Scientist: The target is a nucleotidyltransferase domain protein, or possibly one domain of it: MKNTELDYSELIDYLQVEKIIRYGTLSTQTSDLDLVIISDDFESMFVHKRLSVTKKYLKGNRKLDLICLTNDEYRKLKRNPNSFSVNILIKGELLYERRI

The starting binder is a nanobody of 126 residues: EVQLVESGGGLVQPGGSLRLSCAASGRISSINFMAWYRQAPGKGRELVAGITTGGGAAYADSVKGRFTISRDNAKNTLYLQMNSLRPEDTAVYYCAAFDEDSEFDLITGYVAPKYWGQGTLVTVSS

Co-folded model of the target and the binder:
């Protein structure tokens, strides 16, 4: 499996990003890159704004499919996983975690 | 604590079927989801399938369409129905469970299970 190149350096400079998680693990190089971005900076943004800001600061050679969550929204997915969130929690791969 | 005990492993011919069971006991009310992993000789442990308490399931691409994960909440038992078995499915299969404290492991990049069973060997003869 070849790792997808993704440059999130500008994003983590612009937002307080807690985690970046890759999910949707189809093993083809032509697949969309499915990402979850976790940041409390999203609290003041509607979904369209979250997506546009995040896409602006991510660089890569694949089409991005983004889910942008606050930490509270992420904690809710962990506490009550459903069929959607099970792919993130069980098959998801951590690409970045904010150092504390 | 939670204890997990697997059973149902054995020797089977290619194309055959097996059903694995995992009995869970102890403080099982804290468990958010469960999974099957496997480890082939000389290889790392890999996810096979996972399931939430509500029945939502996810599968590794290599087993999708051949394996089915399920659970019986009344018996606190996790199952893995394995059909159309191939020699590459030969491995020790492990039951695993996750609670609310389970989190991404920085080294592996995956959520680490809180509890593991002892494993049950599945051999698919070529």
């Amino acid at each position: 499996m070849k790792n997808t190149e993704l440059d999130y350096s500008e994003l983590i400079d612009y937002l307080q990003v807690e985690k970046i998680i890759r999910y949707g693990t189809l093993s083809t190089q032509t697949s969309d890159l499915d990402l979850v971005i976790i940041s409390d900076d999203f609290e003041s943004m509607f979904v369209h704004k979250r997506l546009s800001v995040t896409k602006k600061y991510l660089k890569g050679n694949r089409k991005l499919d983004l889910i942008c969550l606050t930490n509270d929204e992420y904690r809710k997915l962990k506490r009550n996983p459903n069929s959607f969130s099970v792919n993130i929690l069980i098959k998801g791969e951590l690409l970045y975690e904010r150092r504390i | 604590e939670v204890q997990l005990v697997e059973s149902g492993g054995g020797l089977v011919q290619p194309g055959g079927s097996l059903r694995l069971s995992c009995a869970a006991s102890g403080r099982i009310s804290s468990i958010n989801f469960m999974a099957w992993y496997r480890q082939a000789p000389g290889k790392g442990r890999e996810l096979v399938a996972g399931i939430t308490t509500g029945g939502g399931a996810a599968y590794a691409d290599s087993v999708k369409g051949r394996f089915t994960i399920s659970r019986d909440n009344a018996k606190n038992t996790l199952y893995l129905q394995m059909n159309s078995l191939r020699p590459e499915d030969t491995a020790v299969y492990y039951c695993a469970a996750f609670d609310e404290d389970s989190e991404f492991d920085l080294i592996t990049g995956y959520v680490a299970p809180k509890y593991w069973g002892q494993g049950t060997l599945v051999t698919v003869s070529s």

Numbering runs sequentially along each chain, without an antibody scheme. How does this design sit?

Colleague: The structures, and whether a swap helps, hurts or preserves binding, are computed rather than measured. In CDR1, Asn32 hydrogen-bonds to the backbone of target Lys78, and Phe33 rests against target Leu89 and Ile90. Framework Leu47 also meets that isoleucine. In CDR2, Thr52 touches target Pro81 and Val86, while Tyr59 makes a backbone hydrogen bond to target Lys91.

In CDR3, Glu103 forms a salt bridge with target Lys78, Phe104 lies against target Ile21 and Leu94, and Leu106 meets target Glu97. Gly109 bonds backbone to backbone with target Leu94, and Tyr110 covers target Gly92 and Glu93.

Scientist: With Phe33Thr and Gly109Val in the binder, is predicted binding up, down or flat?

Colleague: Far down, with no reliable pose. Threonine may cover target Leu89 and Ile90 poorly, and valine may crowd the backbone bond to target Leu94. This round cannot separate those effects.

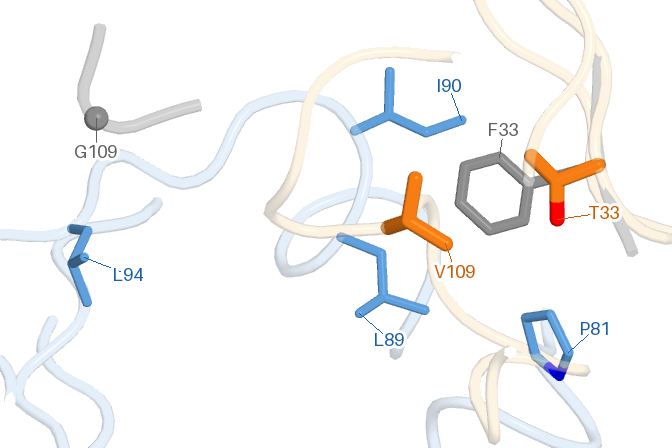
Phe33Thr and Gly109Val laid onto the earlier pose, with old side chains gray, new ones orange, and target Leu89, Ile90 and Leu94 blue. Dashes in these pictures mark polar contacts in a single prediction; a bond that most other predictions lack is treated as absent in the text.

Scientist: Would Asn32Asp with Phe104Leu make the complex more or less stable?

Colleague: Much less stable, by prediction, and no convincing pose emerges. Aspartate lacks the amide that can donate a hydrogen bond to the target's Lys78 backbone, while leucine offers target Ile21 and Leu94 less surface. Either could matter.

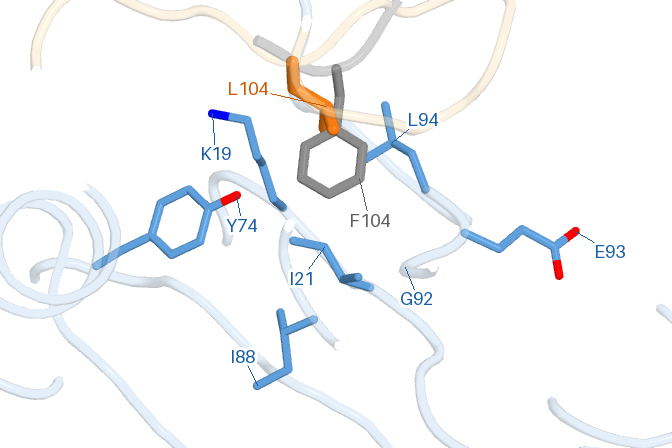
Phe104Leu with target Ile21, Tyr74 and Leu94.

Scientist: How does a variant with Gly109Ser and Tyr110Asp bind compared with the best design so far?

Colleague: It is expected to bind far more weakly, and its placement is uncertain. Serine adds a side chain where the backbones meet. Aspartate replaces a ring with a negative charge, which target Glu93 may repel.

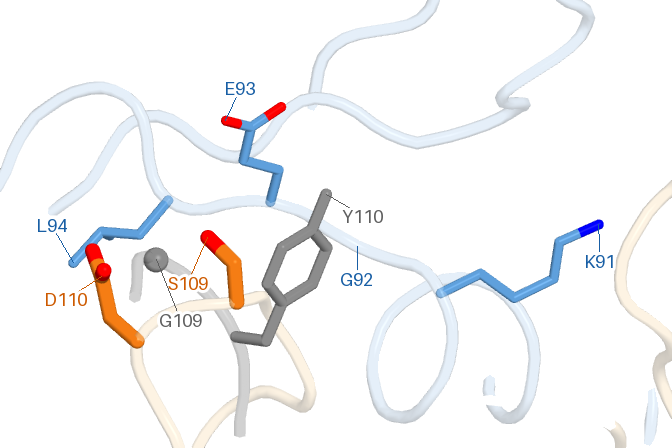
Gly109Ser and Tyr110Asp laid onto the earlier pose, with target Gly92, Glu93 and Leu94.

Scientist: Tag Leu106Pro with Gly109Gln as better, worse or a tie.

Colleague: Worse, by a wide predicted margin. There is no dependable structure to inspect, but proline could bend the loop near target Glu97, and glutamine could obstruct its approach to target Leu94.

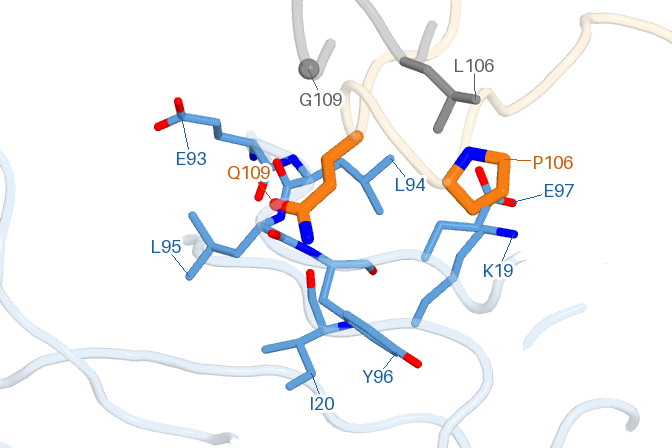
Leu106Pro and Gly109Gln overlaid on the earlier pose, with target Leu94, Tyr96 and Glu97.

Scientist: Does Gly109Pro alone improve binding?

Colleague: No, predicted binding declines sharply, leaving no clear pose. Proline has no backbone amide hydrogen and cannot adopt many of glycine's conformations, so it plausibly disrupts the pairing with target Leu94. Here the loss belongs to one swap.

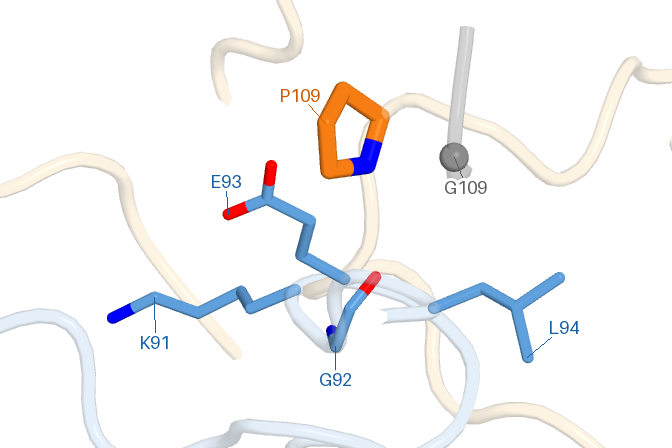
Gly109Pro laid onto the earlier pose, with target Lys91 through Leu94.

Scientist: Is Phe33Tyr with Ala58Leu worse than the best design so far?

Colleague: Yes, far worse in the prediction, with no settled placement. Tyrosine brings a polar hydroxyl toward the target's greasy Leu89 and Ile90. Binder Ala58 only grazes target Val86, Asn87 and Lys91, and leucine might not fit there. Neither swap is isolated.

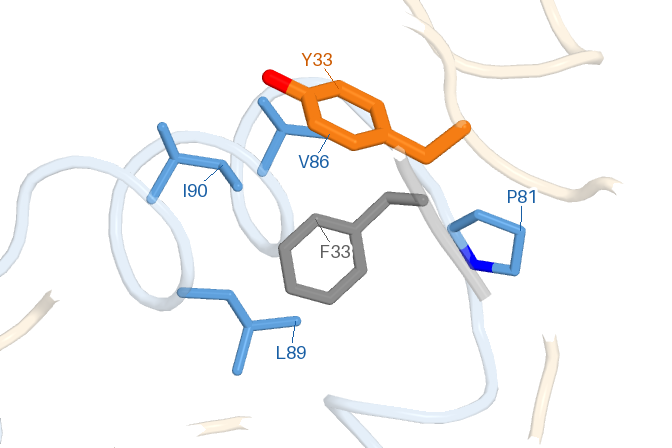
Phe33Tyr with target Pro81, Val86, Leu89 and Ile90.

Scientist: Up, down or flat for Phe104His with Gly109Leu?

Colleague: Computed binding is steeply down, and the pose is unreliable. Histidine is a more polar partner for target Ile21 and Leu94, while leucine adds bulk at the backbone pairing. Both are plausible causes.

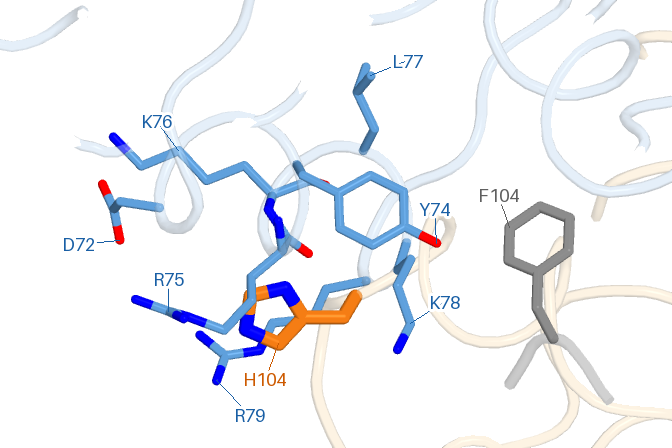
Phe104His, with the variant laid onto the earlier pose and target Tyr74, Leu77 and Lys78 drawn.

Scientist: If only Phe104Leu goes in, is the complex more or less stable?

Colleague: Much less stable in the prediction, again without a trustworthy pose. Leucine is still hydrophobic, so target Ile21 and Leu94 seem to need the phenyl ring's size or shape. This swap alone could account for the earlier loss alongside Asn32Asp.

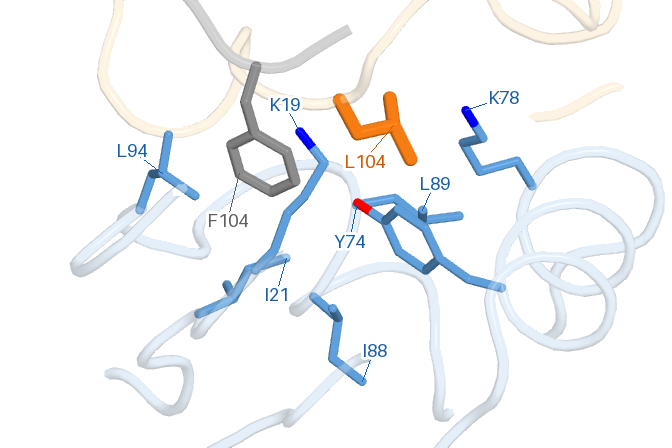
Phe104Leu with target Ile21, Leu89 and Leu94.

Scientist: Describe how Leu106His binds relative to the best design so far.

Colleague: It is predicted to bind more tightly, and it is carried forward. Leucine merely leans on target Glu97, whereas histidine keeps that contact and adds a hydrogen bond. A polar donor probably suits the acidic neighbor better. Binder Glu100 also gains contact with target Arg79.

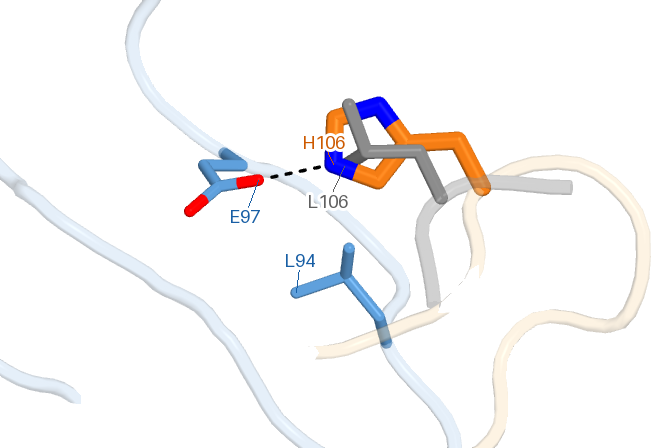
Leu106His with target Leu94 and Glu97.

Scientist: On that design, is Tyr110Trp better, worse or a tie?

Colleague: Worse, as computed, so tyrosine stays. Both rings lie along target Lys91, Gly92 and Glu93, so the contacts do not explain the difference.

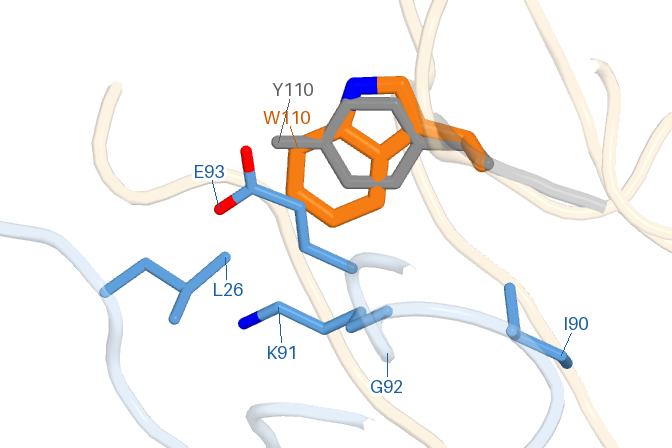
Tyr110Trp with target Lys91, Gly92 and Glu93.

Scientist: Do Gly50Phe and Ala57Phe together improve binding?

Colleague: No, modelled binding declines. Binder Phe50 turns a faint touch on target Val86 and Ile90 into real packing, and binder Phe98 gains that isoleucine too. Binder Phe57 finds no steady partner, where alanine brushes target Val86. The added bulk may carry a cost that these contacts do not reveal.

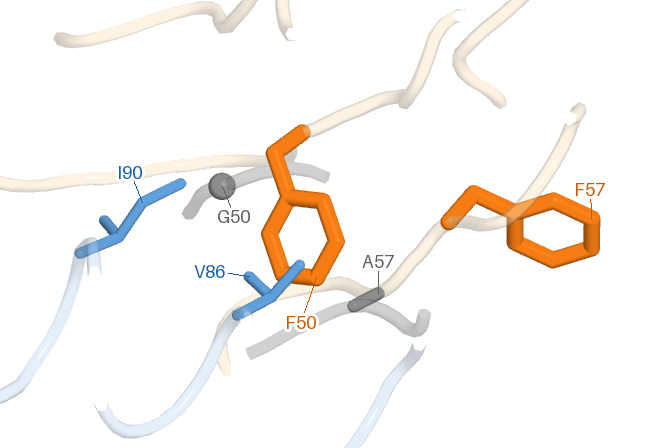
Gly50Phe and Ala57Phe with target Val86 and Ile90.

Scientist: Is Asn32Asp with Phe104Trp worse than the best design so far?

Colleague: Yes, it is predicted to be far worse. Tryptophan keeps target Lys19, Ile21 and Leu94, adds Gly92 and hydrogen-bonds to Tyr74. But binder Asp32 loses the bond to target Lys78 and the contact with Pro81, and binder Glu100 leaves target Arg79. That casts suspicion on aspartate without clearing tryptophan.

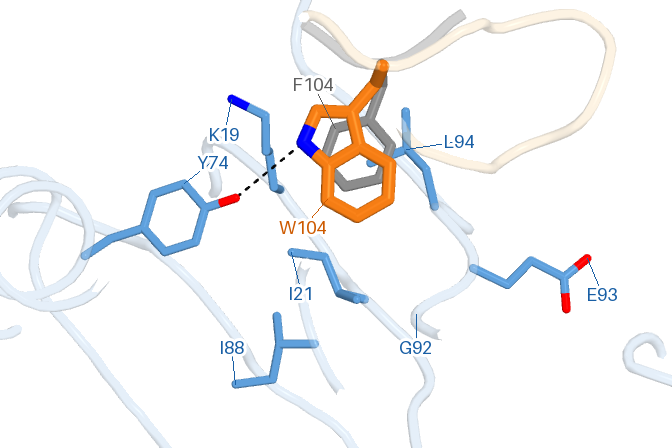
Phe104Trp with target Lys19, Ile21, Tyr74 and Leu94.

Scientist: Does Val111Leu send binding up, down or leave it flat?

Colleague: Up, by prediction, and the swap is kept. Valine only skims target Leu89 and Gly92, while the longer leucine settles against Leu89, probably improving the hydrophobic fit. Elsewhere, binder Ala58 gains target Asn87 and binder Leu47 loses target Lys91.

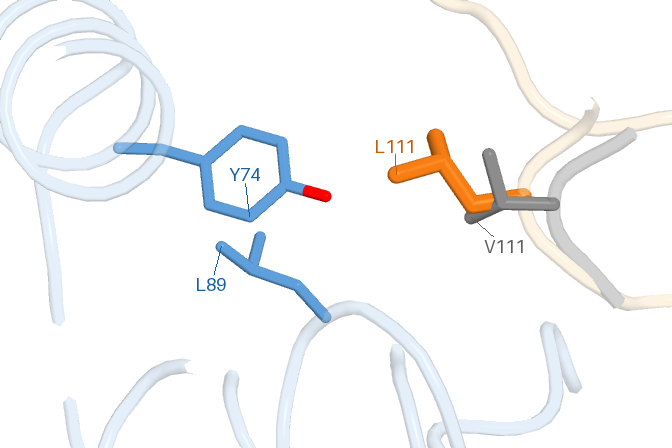
Val111Leu with target Tyr74 and Leu89.

Scientist: Would adding Thr52Ala and Leu111Phe make the complex more or less stable?

Colleague: More stable, as modelled, and both are carried forward. Binder Phe111 reaches beyond target Leu89 to Lys78 and Ile90. The smaller Ala52 keeps target Pro81 and Asn82 but gives up Val86, which binder Phe33 now meets along with target Ser85.

Binder Leu47 regains target Lys91, while binder Asn32, Ala58 and Phe104 lose target Arg79, Asn87 and Lys19, respectively. The interface seems to resettle around the target's helix, and neither swap can take sole credit.

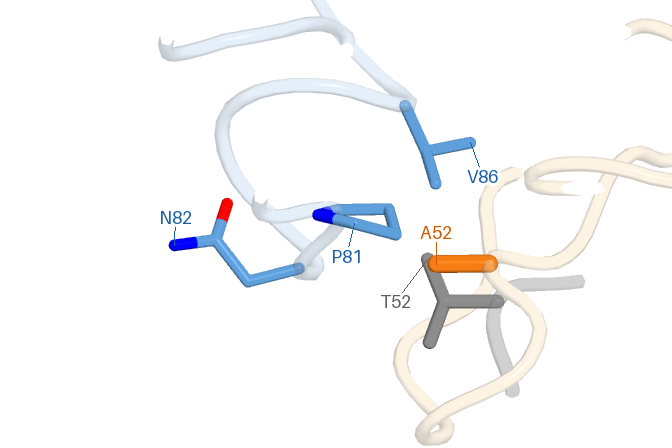
Thr52Ala with target Pro81, Asn82 and Val86.

Scientist: How does Ile51Arg compare with the best design so far?

Colleague: It is expected to bind about equally well, so isoleucine stays. Either residue has only a glancing contact with target Val86, which may be why such different chemistry matters so little.

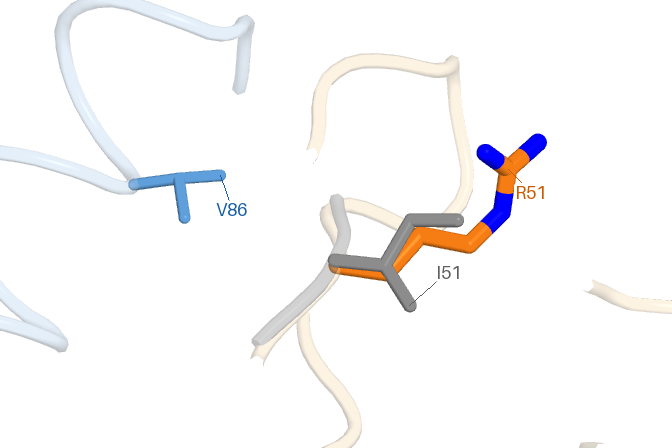
Ile51Arg with target Val86.

Scientist: Better, worse or a tie for Glu103Tyr?

Colleague: Far worse, by prediction. In the best design so far, this glutamate forms salt bridges with target Lys19 and Lys78 and a hydrogen bond with target Tyr74. Tyrosine holds no steady contact, which suggests that the lysines need a negatively charged partner.

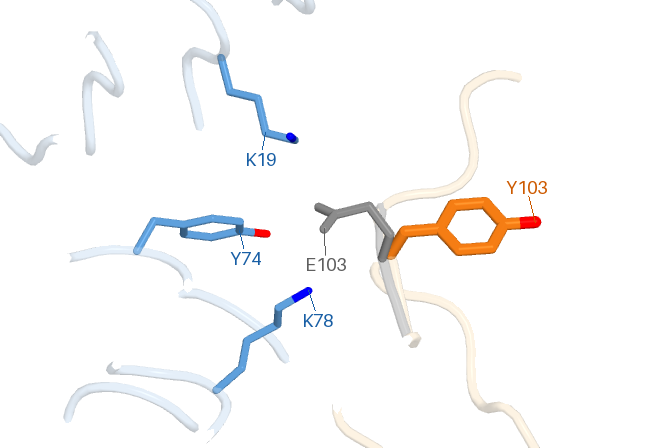
Glu103Tyr with target Lys19, Tyr74 and Lys78.

Scientist: Does Phe104Leu improve binding in this background?

Colleague: No, predicted binding falls greatly. Leucine retains target Ile21 and Leu94 but loses Leu89, Gly92 and Glu93, and binder Phe111 loses target Lys78. The phenyl ring apparently spans a surface that leucine cannot.

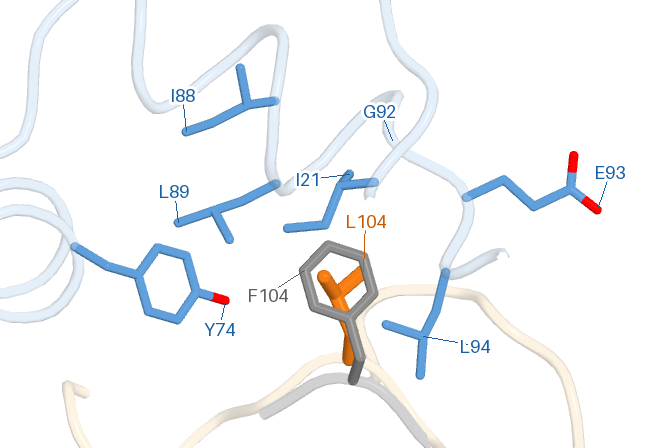
Phe104Leu with target Ile21, Leu89, Gly92, Glu93 and Leu94.

Scientist: Which design ranks highest overall?

Colleague: The one with Thr52Ala, Leu106His and Val111Phe. It has a confidently modelled interface and is predicted to bind far better than the start: EVQLVESGGGLVQPGGSLRLSCAASGRISSINFMAWYRQAPGKGRELVAGIATGGGAAYADSVKGRFTISRDNAKNTLYLQMNSLRPEDTAVYYCAAFDEDSEFDHITGYFAPKYWGQGTLVTVSS

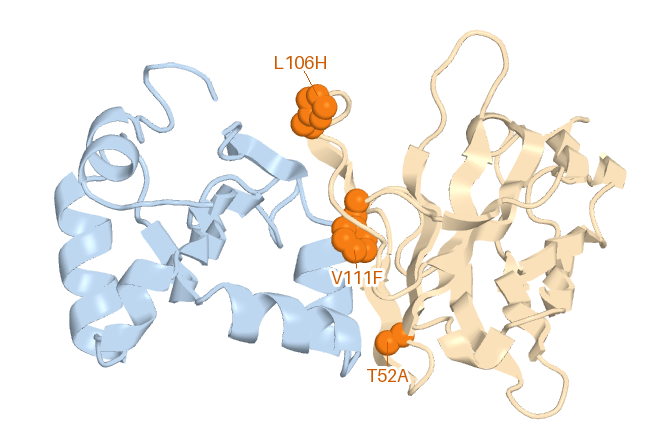
The whole final complex, with the target pale blue, the binder pale orange and side chains that differ from the start as orange spheres.

Scientist: What does this target want from a binder?

Colleague: The predictions favor phenylalanines at binder positions 33, 104 and 111, covering the target's hydrophobic Ile21, Val86, Leu89, Ile90 and Leu94. Around them, they favor acidic Glu103 for target Lys19 and Lys78, Gly109 for backbone pairing with target Leu94, and probably Asn32 for the target's Lys78 backbone. Small Ala52 works alongside Phe111. Histidine outranks leucine at binder position 106, although its bond to target Glu97 is not among the final contacts.

They argue against leucine at binder position 104, tyrosine at 103, proline at 109 and tryptophan at 110. Every other replacement tried at 109, those at 32 and 33, and extra bulk at 50, 57 and 58 also rank lower, but only in paired swaps, so those warnings are less certain.